Reshaping a minibinder for a PilZ domain protein

An asparagine stands out from a loop of the target, a PilZ domain-containing protein from Oryzomicrobium. Its amide can both give and accept hydrogen bonds, and it sits just ahead of a run of hydrophobic residues. Facing it is a helical minibinder of 86 residues. Every verdict on binding here comes from a prediction of the interface, so structures and outcomes alike are computed rather than measured.

Target: MIEHRMHRRFPVRWPVAIVFDHAAERSTYRGLTWDLSLGGAAILSERNLFVPGTVTLLISVPPLYPDHRQPLIEVRAKMAYTVLSNTHDCFRLGIRFEQFKDNGEQRLLDCLQARYEIIA

Starting binder: QSQQQQEQQEKLLKKLTKLFIKNSGKSLETLYKLTVKEIKKSGLTKFSPKVVRGSVENFLDLVKQGGSVEENAEAVAENLVRQLFQ

A model of the two together, with the target as the first chain:
Amino acid sequence: MIEHRMHRRFPVRWPVAIVFDHAAERSTYRGLTWDLSLGGAAILSERNLFVPGTVTLLISVPPLYPDHRQPLIEVRAKMAYTVLSNTHDCFRLGIRFEQFKDNGEQRLLDCLQARYEIIA
Amino acid sequence: QSQQQQEQQEKLLKKLTKLFIKNSGKSLETLYKLTVKEIKKSGLTKFSPKVVRGSVENFLDLVKQGGSVEENAEAVAENLVRQLFQ
């Protein structure tokens, strides 16, 4: 059991897309991370968005160097809550990760370790 | 939370769920006004119009995308009630 990976949230501002993949018409909503862990994220959005069931979250990790290679991490997730921010200028969406695509969990960890010291 | 507040929340949830199901074919403005009226009837006098309008918009978007109107209504109404009583 890796205790620290479930508790620590990192204050990153990474673009995300929330994709509804079970509907007849696919819908995508953009947001920005407020914080992020290996188990979930808080997403800033202009929409009071809440949907039942599982969604796909696409996390676009800004590259450390300006010349390219922006990682894209895909994870199946559930929305846990939506609250209006204290300033009433946006909503904060609570999202719990359920299953990363491919090696997405390790890729996310690698991206975080490149920016923050993570102690095992 | 008191038992009285929990009962109020449960009653409002049932009313909003039924309201959403019954009016899933209405415009955003029409359903928004009906929803505000129902919230006021439940006794709430201070709430964010942005929260309520956003919830109605969310529900109508889900209806357009397909899926169960009943499941969408219940999920969105439950989230809205949570936001109203926080």
């Amino acid at each position: 059991m890796i205790e620290h990976r479930m508790h620590r949230r990192f204050p990153v501002r990474w673009p995300v897309a929330i994709v509804f993949d079970h509907a007849a018409e696919r819908s995508t909503y953009r947001g920005l991370t407020w914080d992020l862990s290996l188990g979930g994220a808080a997403i800033l959005s202009e929409r009071n968005l809440f949907v039942p069931g599982t969604v796909t979250l696409l996390i676009s990790v800004p590259p450390l160097y300006p010349d390219h290679r922006q990682p894209l991490i895909e994870v199946r997730a559930k929305m846990a809550y939506t609250v209006l921010s204290n300033t009433h200028d946006c909503f904060r969406l609570g999202i719990r990760f359920e299953q990363f695509k491919d090696n997405g969990e390790q890729r996310l960890l690698d991206c975080l370790q490149a920016r923050y010291e993570i102690i095992a | 939370q008191s038992q009285q507040q929990q009962e109020q929340q449960e009653k409002l949830l049932k009313k909003l769920t039924k309201l959403f199901i019954k009016n899933s074919g209405k415009s955003l403005e029409t359903l928004y006004k009906l929803t505000v009226k129902e919230i006021k009837k439940s006794g709430l006098t201070k709430f964010s119009p942005k929260v309520v309008r956003g919830s109605v918009e969310n529900f109508l978007d889900l209806v357009k995308q397909g899926g169960s109107v009943e499941e969408n209504a219940e999920a969105v109404a439950e989230n809205l009630v949570r936001q109203l009583f926080q």

The asparagine is target N48, and the binder hydrogen bonds to it through S55, Q83 and the backbone of V51. Along binder helix 3, K50 rests against target F91, N58 and L62 meet the hydrophobic run, D61 pairs with target R47, and Q65 hydrogen bonds to target S27 and Y29. From helix 4, A75 and N79 cover target P52 and F50. Each mutant is compared with the reference, the best design so far, and swaps always name binder residues.

The first mutant, E7->Q + D61->E + Q65->L, leaves predicted affinity about the same. The longer E61 keeps the salt bridge to target R47 and takes over the hydrogen bonds to target S27 and Y29, while L65 settles against target F20 and E25. Position 7, in helix 1, is away from the interface. The trade appears even, and the starting design remains the reference.

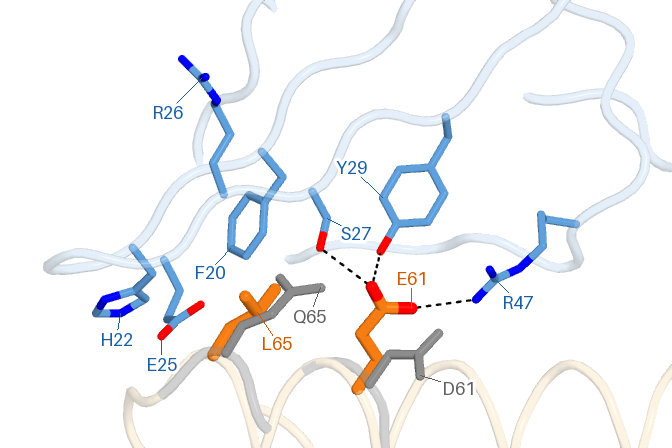
Q65->L and D61->E near target F20, S27, Y29 and R47, with old side chains gray, new ones orange and target residues blue. The close-ups each come from a single predicted structure, whose polar contacts are dashed; the text follows the consensus of the predictions, so the two can differ.

N58->H + Q65->K + N79->I is predicted to bind far more weakly, and no reliable complex emerges. In the reference, N58 hydrogen bonds to the backbone of target F50 while N79 lies against that residue. A histidine ring may fit poorly where the small amide does, but the other swaps could share the blame.

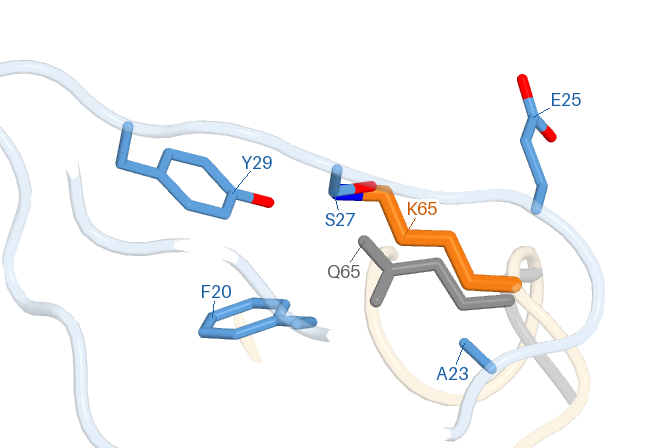
Q65->K laid onto the reference pose, near target F20, E25, S27 and Y29.

With T45->D + A75->E, predicted affinity decreases. Loop position 45 makes no lasting contact. E75 still touches target P52, but it brings a charge to a nonpolar ring, which probably suits alanine better. Elsewhere, binder L62 gains contact with target F20, while binder S55 loses its hydrogen bond to target N48.

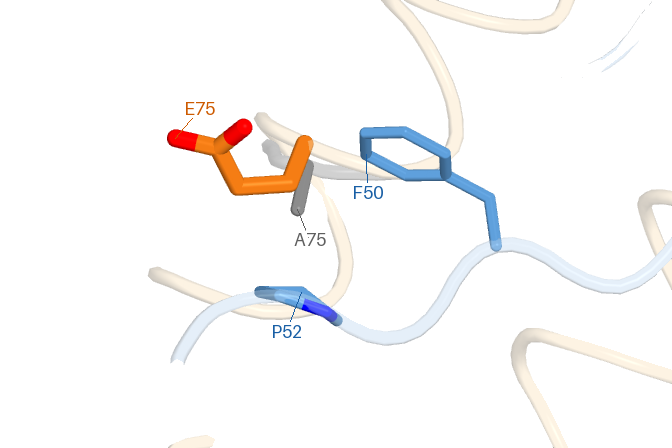
A75->E beside target F50 and P52.

V51->L + D61->Q + L62->H is predicted to diminish binding greatly. The mutant cannot be placed with confidence, so only the old contacts offer clues. Neutral glutamine cannot keep the salt bridge to target R47, histidine is a more polar partner for target V51, and leucine adds bulk beside target L84.

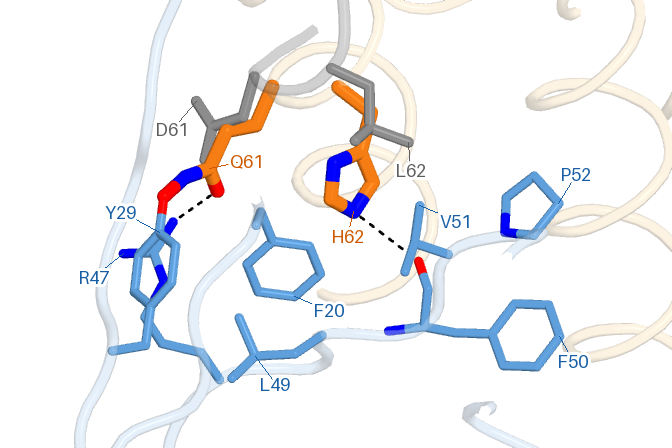
L62->H and D61->Q near target F20, Y29, R47 and V51.

Predicted affinity decreases for V51->T + D61->Y + Q65->L. T51 keeps its backbone bond to target N48 but no longer leans on target L84. Y61 exchanges the salt bridge for packing against target F20 and L49, and L65 meets target F20 and A23. Binder Q83 also loses its bond to the backbone of target T82. The new packing apparently does not repay these losses.

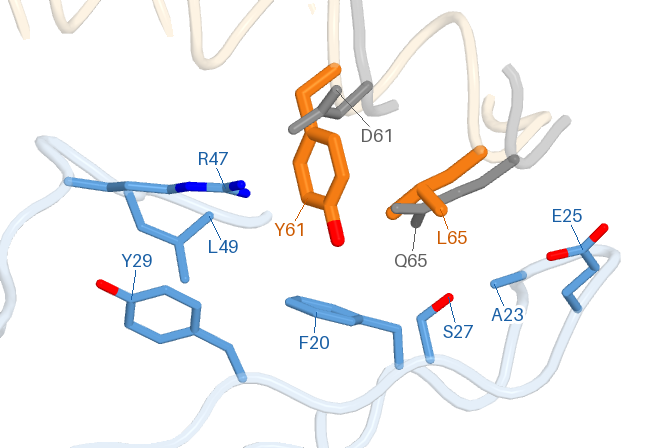
Q65->L and D61->Y near target F20, A23, R47 and L49.

The pair V51->I + S55->T is predicted to bind more weakly. Both helix 3 residues still hydrogen bond to target N48, and I51 still touches target L84, so the contacts do not explain the result. Each swap adds a methyl group, and there may be little room for it.

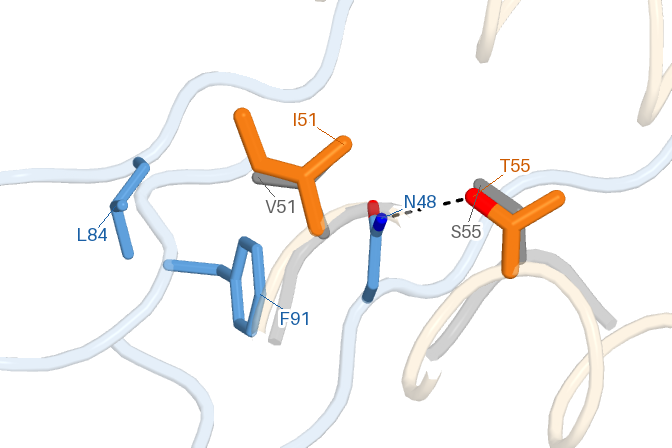
V51->I and S55->T beside target N48, L84 and F91.

For E57->K + L62->Y + Q65->H, predicted affinity decreases sharply, and the binder finds no dependable position. E57 only grazes target R47, but a lysine there could repel it. Tyrosine may also be too large for the place where L62 meets target V51.

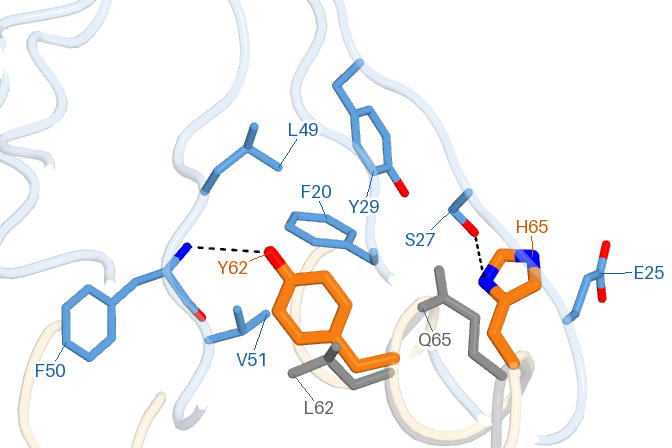
Q65->H and L62->Y near target F20, S27, Y29 and V51.

L62->I + Q65->L + Q83->N is predicted to bind much more weakly, with no trustworthy pose. Leucine at 65 is tolerated in the first mutant, so suspicion falls on the other swaps. Isoleucine branches closer to the helix than leucine does, and asparagine may be too short to link target N48 and T82 as Q83 does. Even swaps within a chemical family change shape and reach.

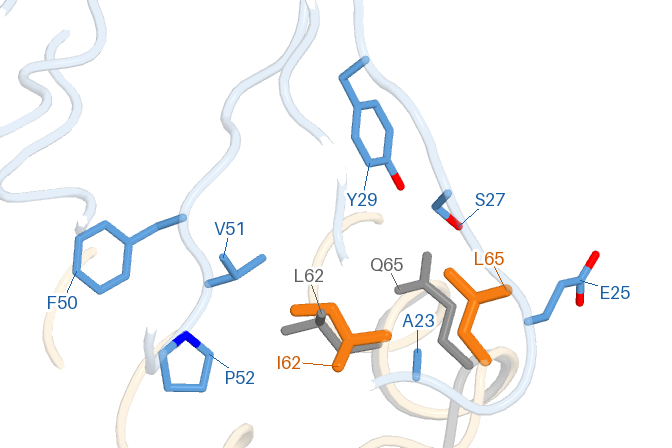
Q65->L and L62->I laid onto the reference pose, near target S27, Y29 and V51.

Combining N58->E + L62->F + Q86->E is predicted to diminish binding severely, leaving the pose uncertain. Unlike asparagine, a glutamate side chain cannot donate a hydrogen bond, which may matter at the backbone of target F50. F62 adds bulk by target V51, while the original Q86, at the chain's end, only brushes target V83.

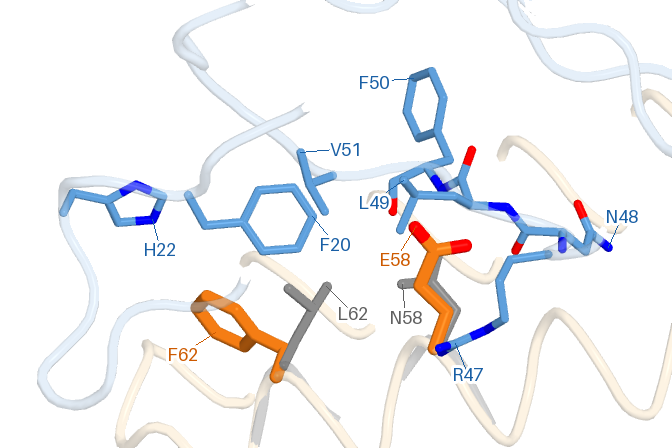
N58->E and L62->F laid onto the reference pose, near target L49, F50 and V51.

With D61->E + Q65->L + N72->F, predicted affinity increases. On helix 4, N72 hardly reaches target P52, whereas F72 lies against both P52 and F20 of the target. Binder L62 and L65 join it around F20, the L65 backbone hydrogen bonds to the backbone of target A24 and E25, and E61 keeps the salt bridge. The first mutant shares the swaps at 61 and 65 without a gain, which suggests that F72 completes a hydrophobic cluster. All three swaps enter the new reference.

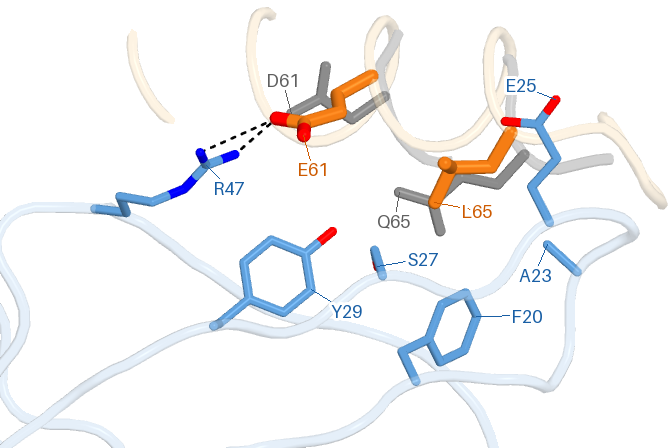
Q65->L and D61->E near target F20, E25, S27 and R47.

V51->H + S55->H + A75->Y is predicted to bind far more weakly, and gives no credible complex. Each swap puts a ring in place of a compact side chain. Crowding is a likely cause, either around target N48 or where binder A75 nestles against target F50 and P52.

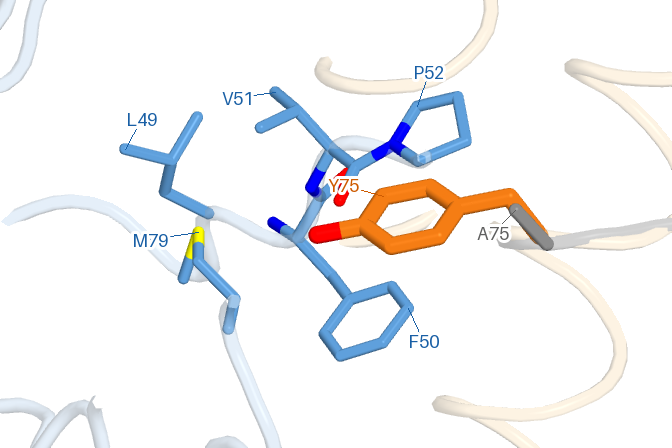
A75->Y laid onto the reference pose, near target F50, P52 and M79.

The swaps L62->Q + L65->Y + E71->D are predicted to diminish binding. Q62 gains hydrogen bonds to target H22, S27 and Y29, but neither it nor Y65 stays on target F20. Position 65 also loses its backbone bonds, and the shorter D71 scarcely reaches target P52. Added polar contacts seem a poor substitute for covering the phenylalanine.

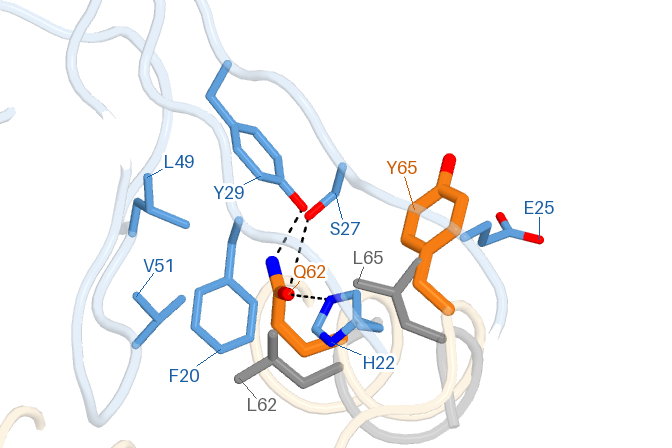
L65->Y and L62->Q near target F20, H22, S27 and Y29.

K33->E + E78->K is predicted to bind more tightly. These charge reversals, in helices 2 and 4, make no lasting target contact before or after, so direct contacts do not account for the gain. An effect on the binder's own fold or charge distribution is possible. Both are carried forward.

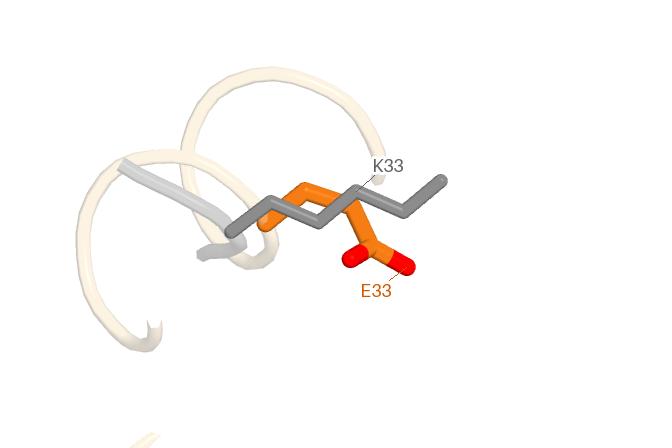
K33->E, with no target residue close enough to draw.

Predicted affinity decreases steeply with L65->V + F72->L + Q83->M. V65 keeps the backbone bonds and still touches target F20, but L72 reaches only target P52. M83 fits against target N48, T82, V83 and F91 without the hydrogen bonds that glutamine makes. The salt bridge from binder K50 to target D89 also goes, as does the bond from binder E71 to target H22. A thinner cluster and lost polar anchors may both contribute.

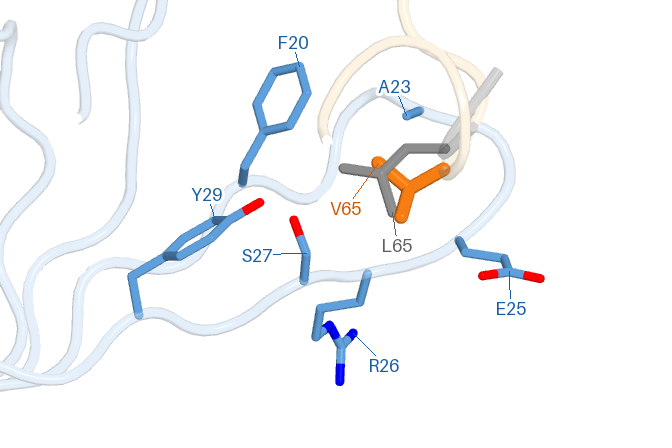
L65->V near target F20, A23, E25 and S27.

G25->D + L65->Q + E71->V is predicted to bind much more weakly, and it docks differently. Q65 now meets target R30 instead of the F20 patch, and V71 leaves target H22 and P52 for target S60 and L72. D25, in a binder loop, stays out of contact. The shift suggests that L65, E71 or both help hold the reference in place.

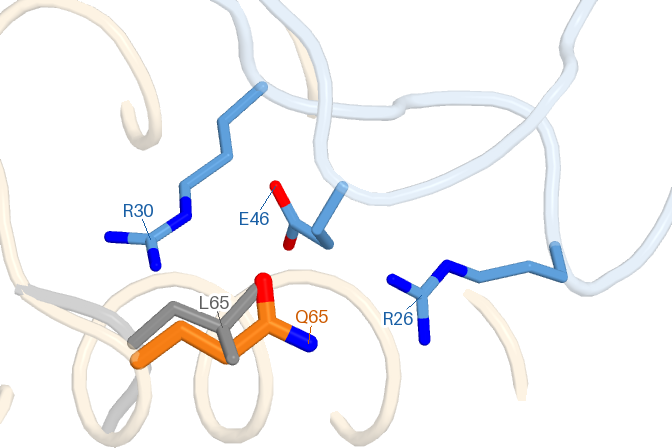
L65->Q near target R26, R30 and E46, with the reference binder laid onto the mutant's pose.

Together, L34->K + S42->G + E70->K are predicted to boost binding. Positions 34 and 42 in helix 2 and position 70 in helix 4 have no persistent contact with the target, so the cause is unclear. The binder becomes more positive, which might act at a distance. This mutant becomes the reference.

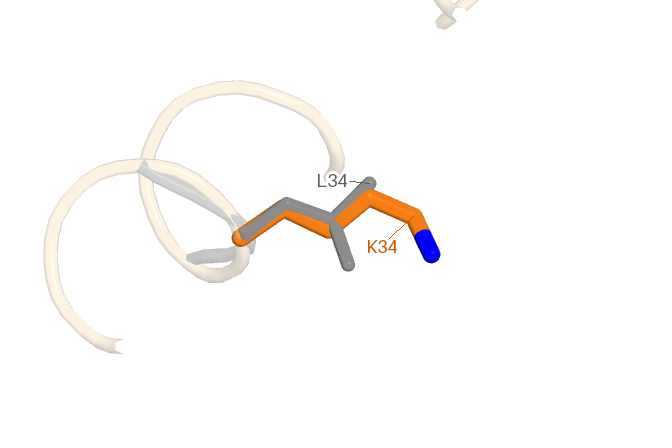
L34->K, with no target residue within drawing range.

With N58->H + G66->V + Q83->T, predicted affinity decreases greatly and no pose is convincing. Each original residue hydrogen bonds to the target backbone: N58 at F50, G66 at A24 and Q83 at T82. Such bonds need precise geometry, and valine may also resist a loop shape that glycine adopts easily.

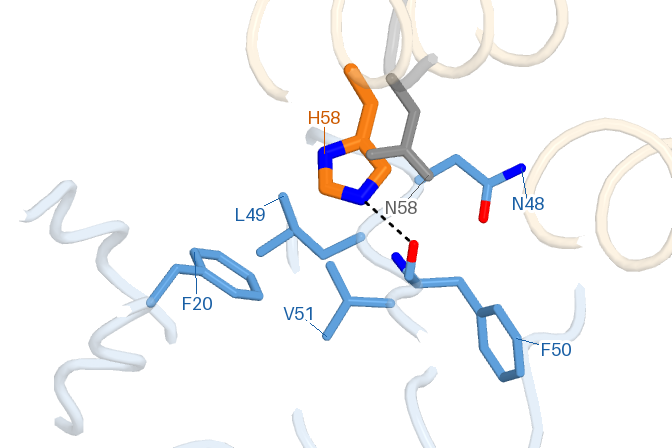
N58->H near target N48, L49, F50 and V51.

G54->A + E71->W + R82->F is predicted to diminish binding drastically, and the binder's placement becomes unreliable. Tryptophan removes the carboxylate that bonds to target H22. G54 only skims target N48, and R82 is at the fringe of target F50, A80 and Y81, but a light contact need not mean that there is space to fill.

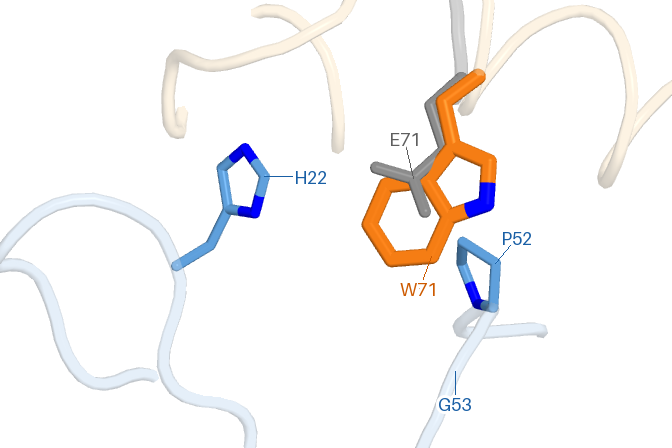
E71->W beside target H22, P52 and G53.

The mutant L65->H + G66->A + A75->G is predicted to bind far more weakly. H65 hydrogen bonds to target E25 and S27 but leaves target F20, and both it and A66 lean on target H22 without the former backbone pairing. G75 has almost no contact with target F50 and P52, and binder E71 loses its contacts too. The hold on both target loops appears to loosen.

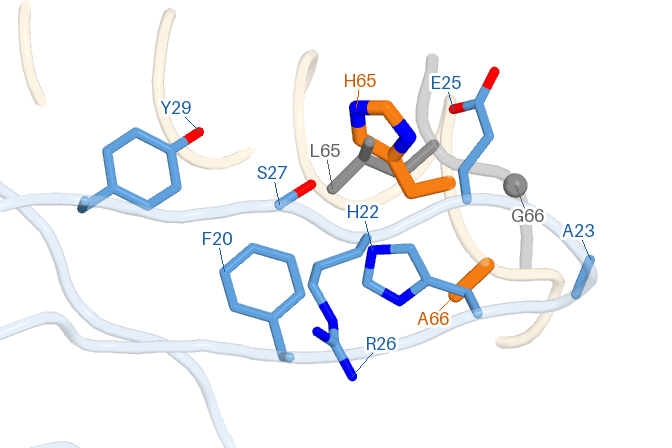
L65->H and G66->A near target F20, H22, E25 and S27.

The best design overall carries K33->E + L34->K + S42->G + D61->E + Q65->L + E70->K + N72->F + E78->K. It is predicted to bind far more tightly than the start, and its interface is modelled with confidence.

Final binder: QSQQQQEQQEKLLKKLTKLFIKNSGKSLETLYEKTVKEIKKGGLTKFSPKVVRGSVENFLELVKLGGSVKEFAEAVAKNLVRQLFQ

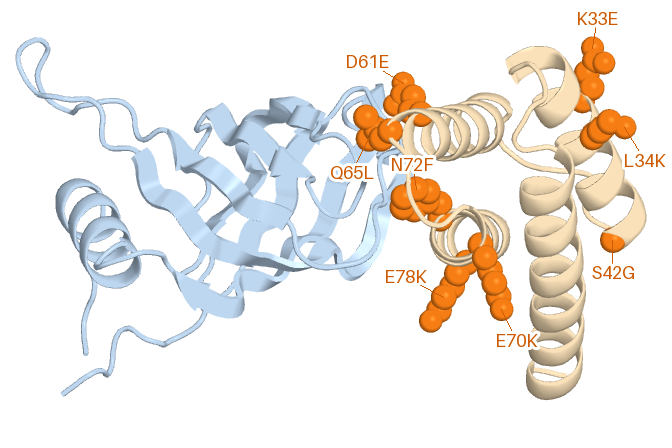
The whole final complex, with the target pale blue, the binder pale orange and side chains that differ from the start as orange spheres.

For this target, the predictions favor a hydrophobic cluster beside a closely fitted polar network. Binder L62, L65 and F72 surround target F20, while a small A75 sits against target F50 and P52. The backbone of binder L65 and G66 pairs with the target loop around A24. Binder V51, S55 and Q83 hold target N48, and binder N58, N79 and Q83 bond to the target backbone. Charged binder residues complete the site, with K50 at target D89, an acid at 61 facing target R47, and E71 at target H22.

The predictions disfavor mutants that enlarge binder positions 51, 55 or 75, replace L62 or G66, disturb the amides at 58 and 83, remove the acid at 61, or trade the packing on target F20 for polar contacts. Because these swaps come in groups, each warning is an inference. Positions outside the interface also deserve attention, since some sets of swaps there increase predicted affinity without touching the target.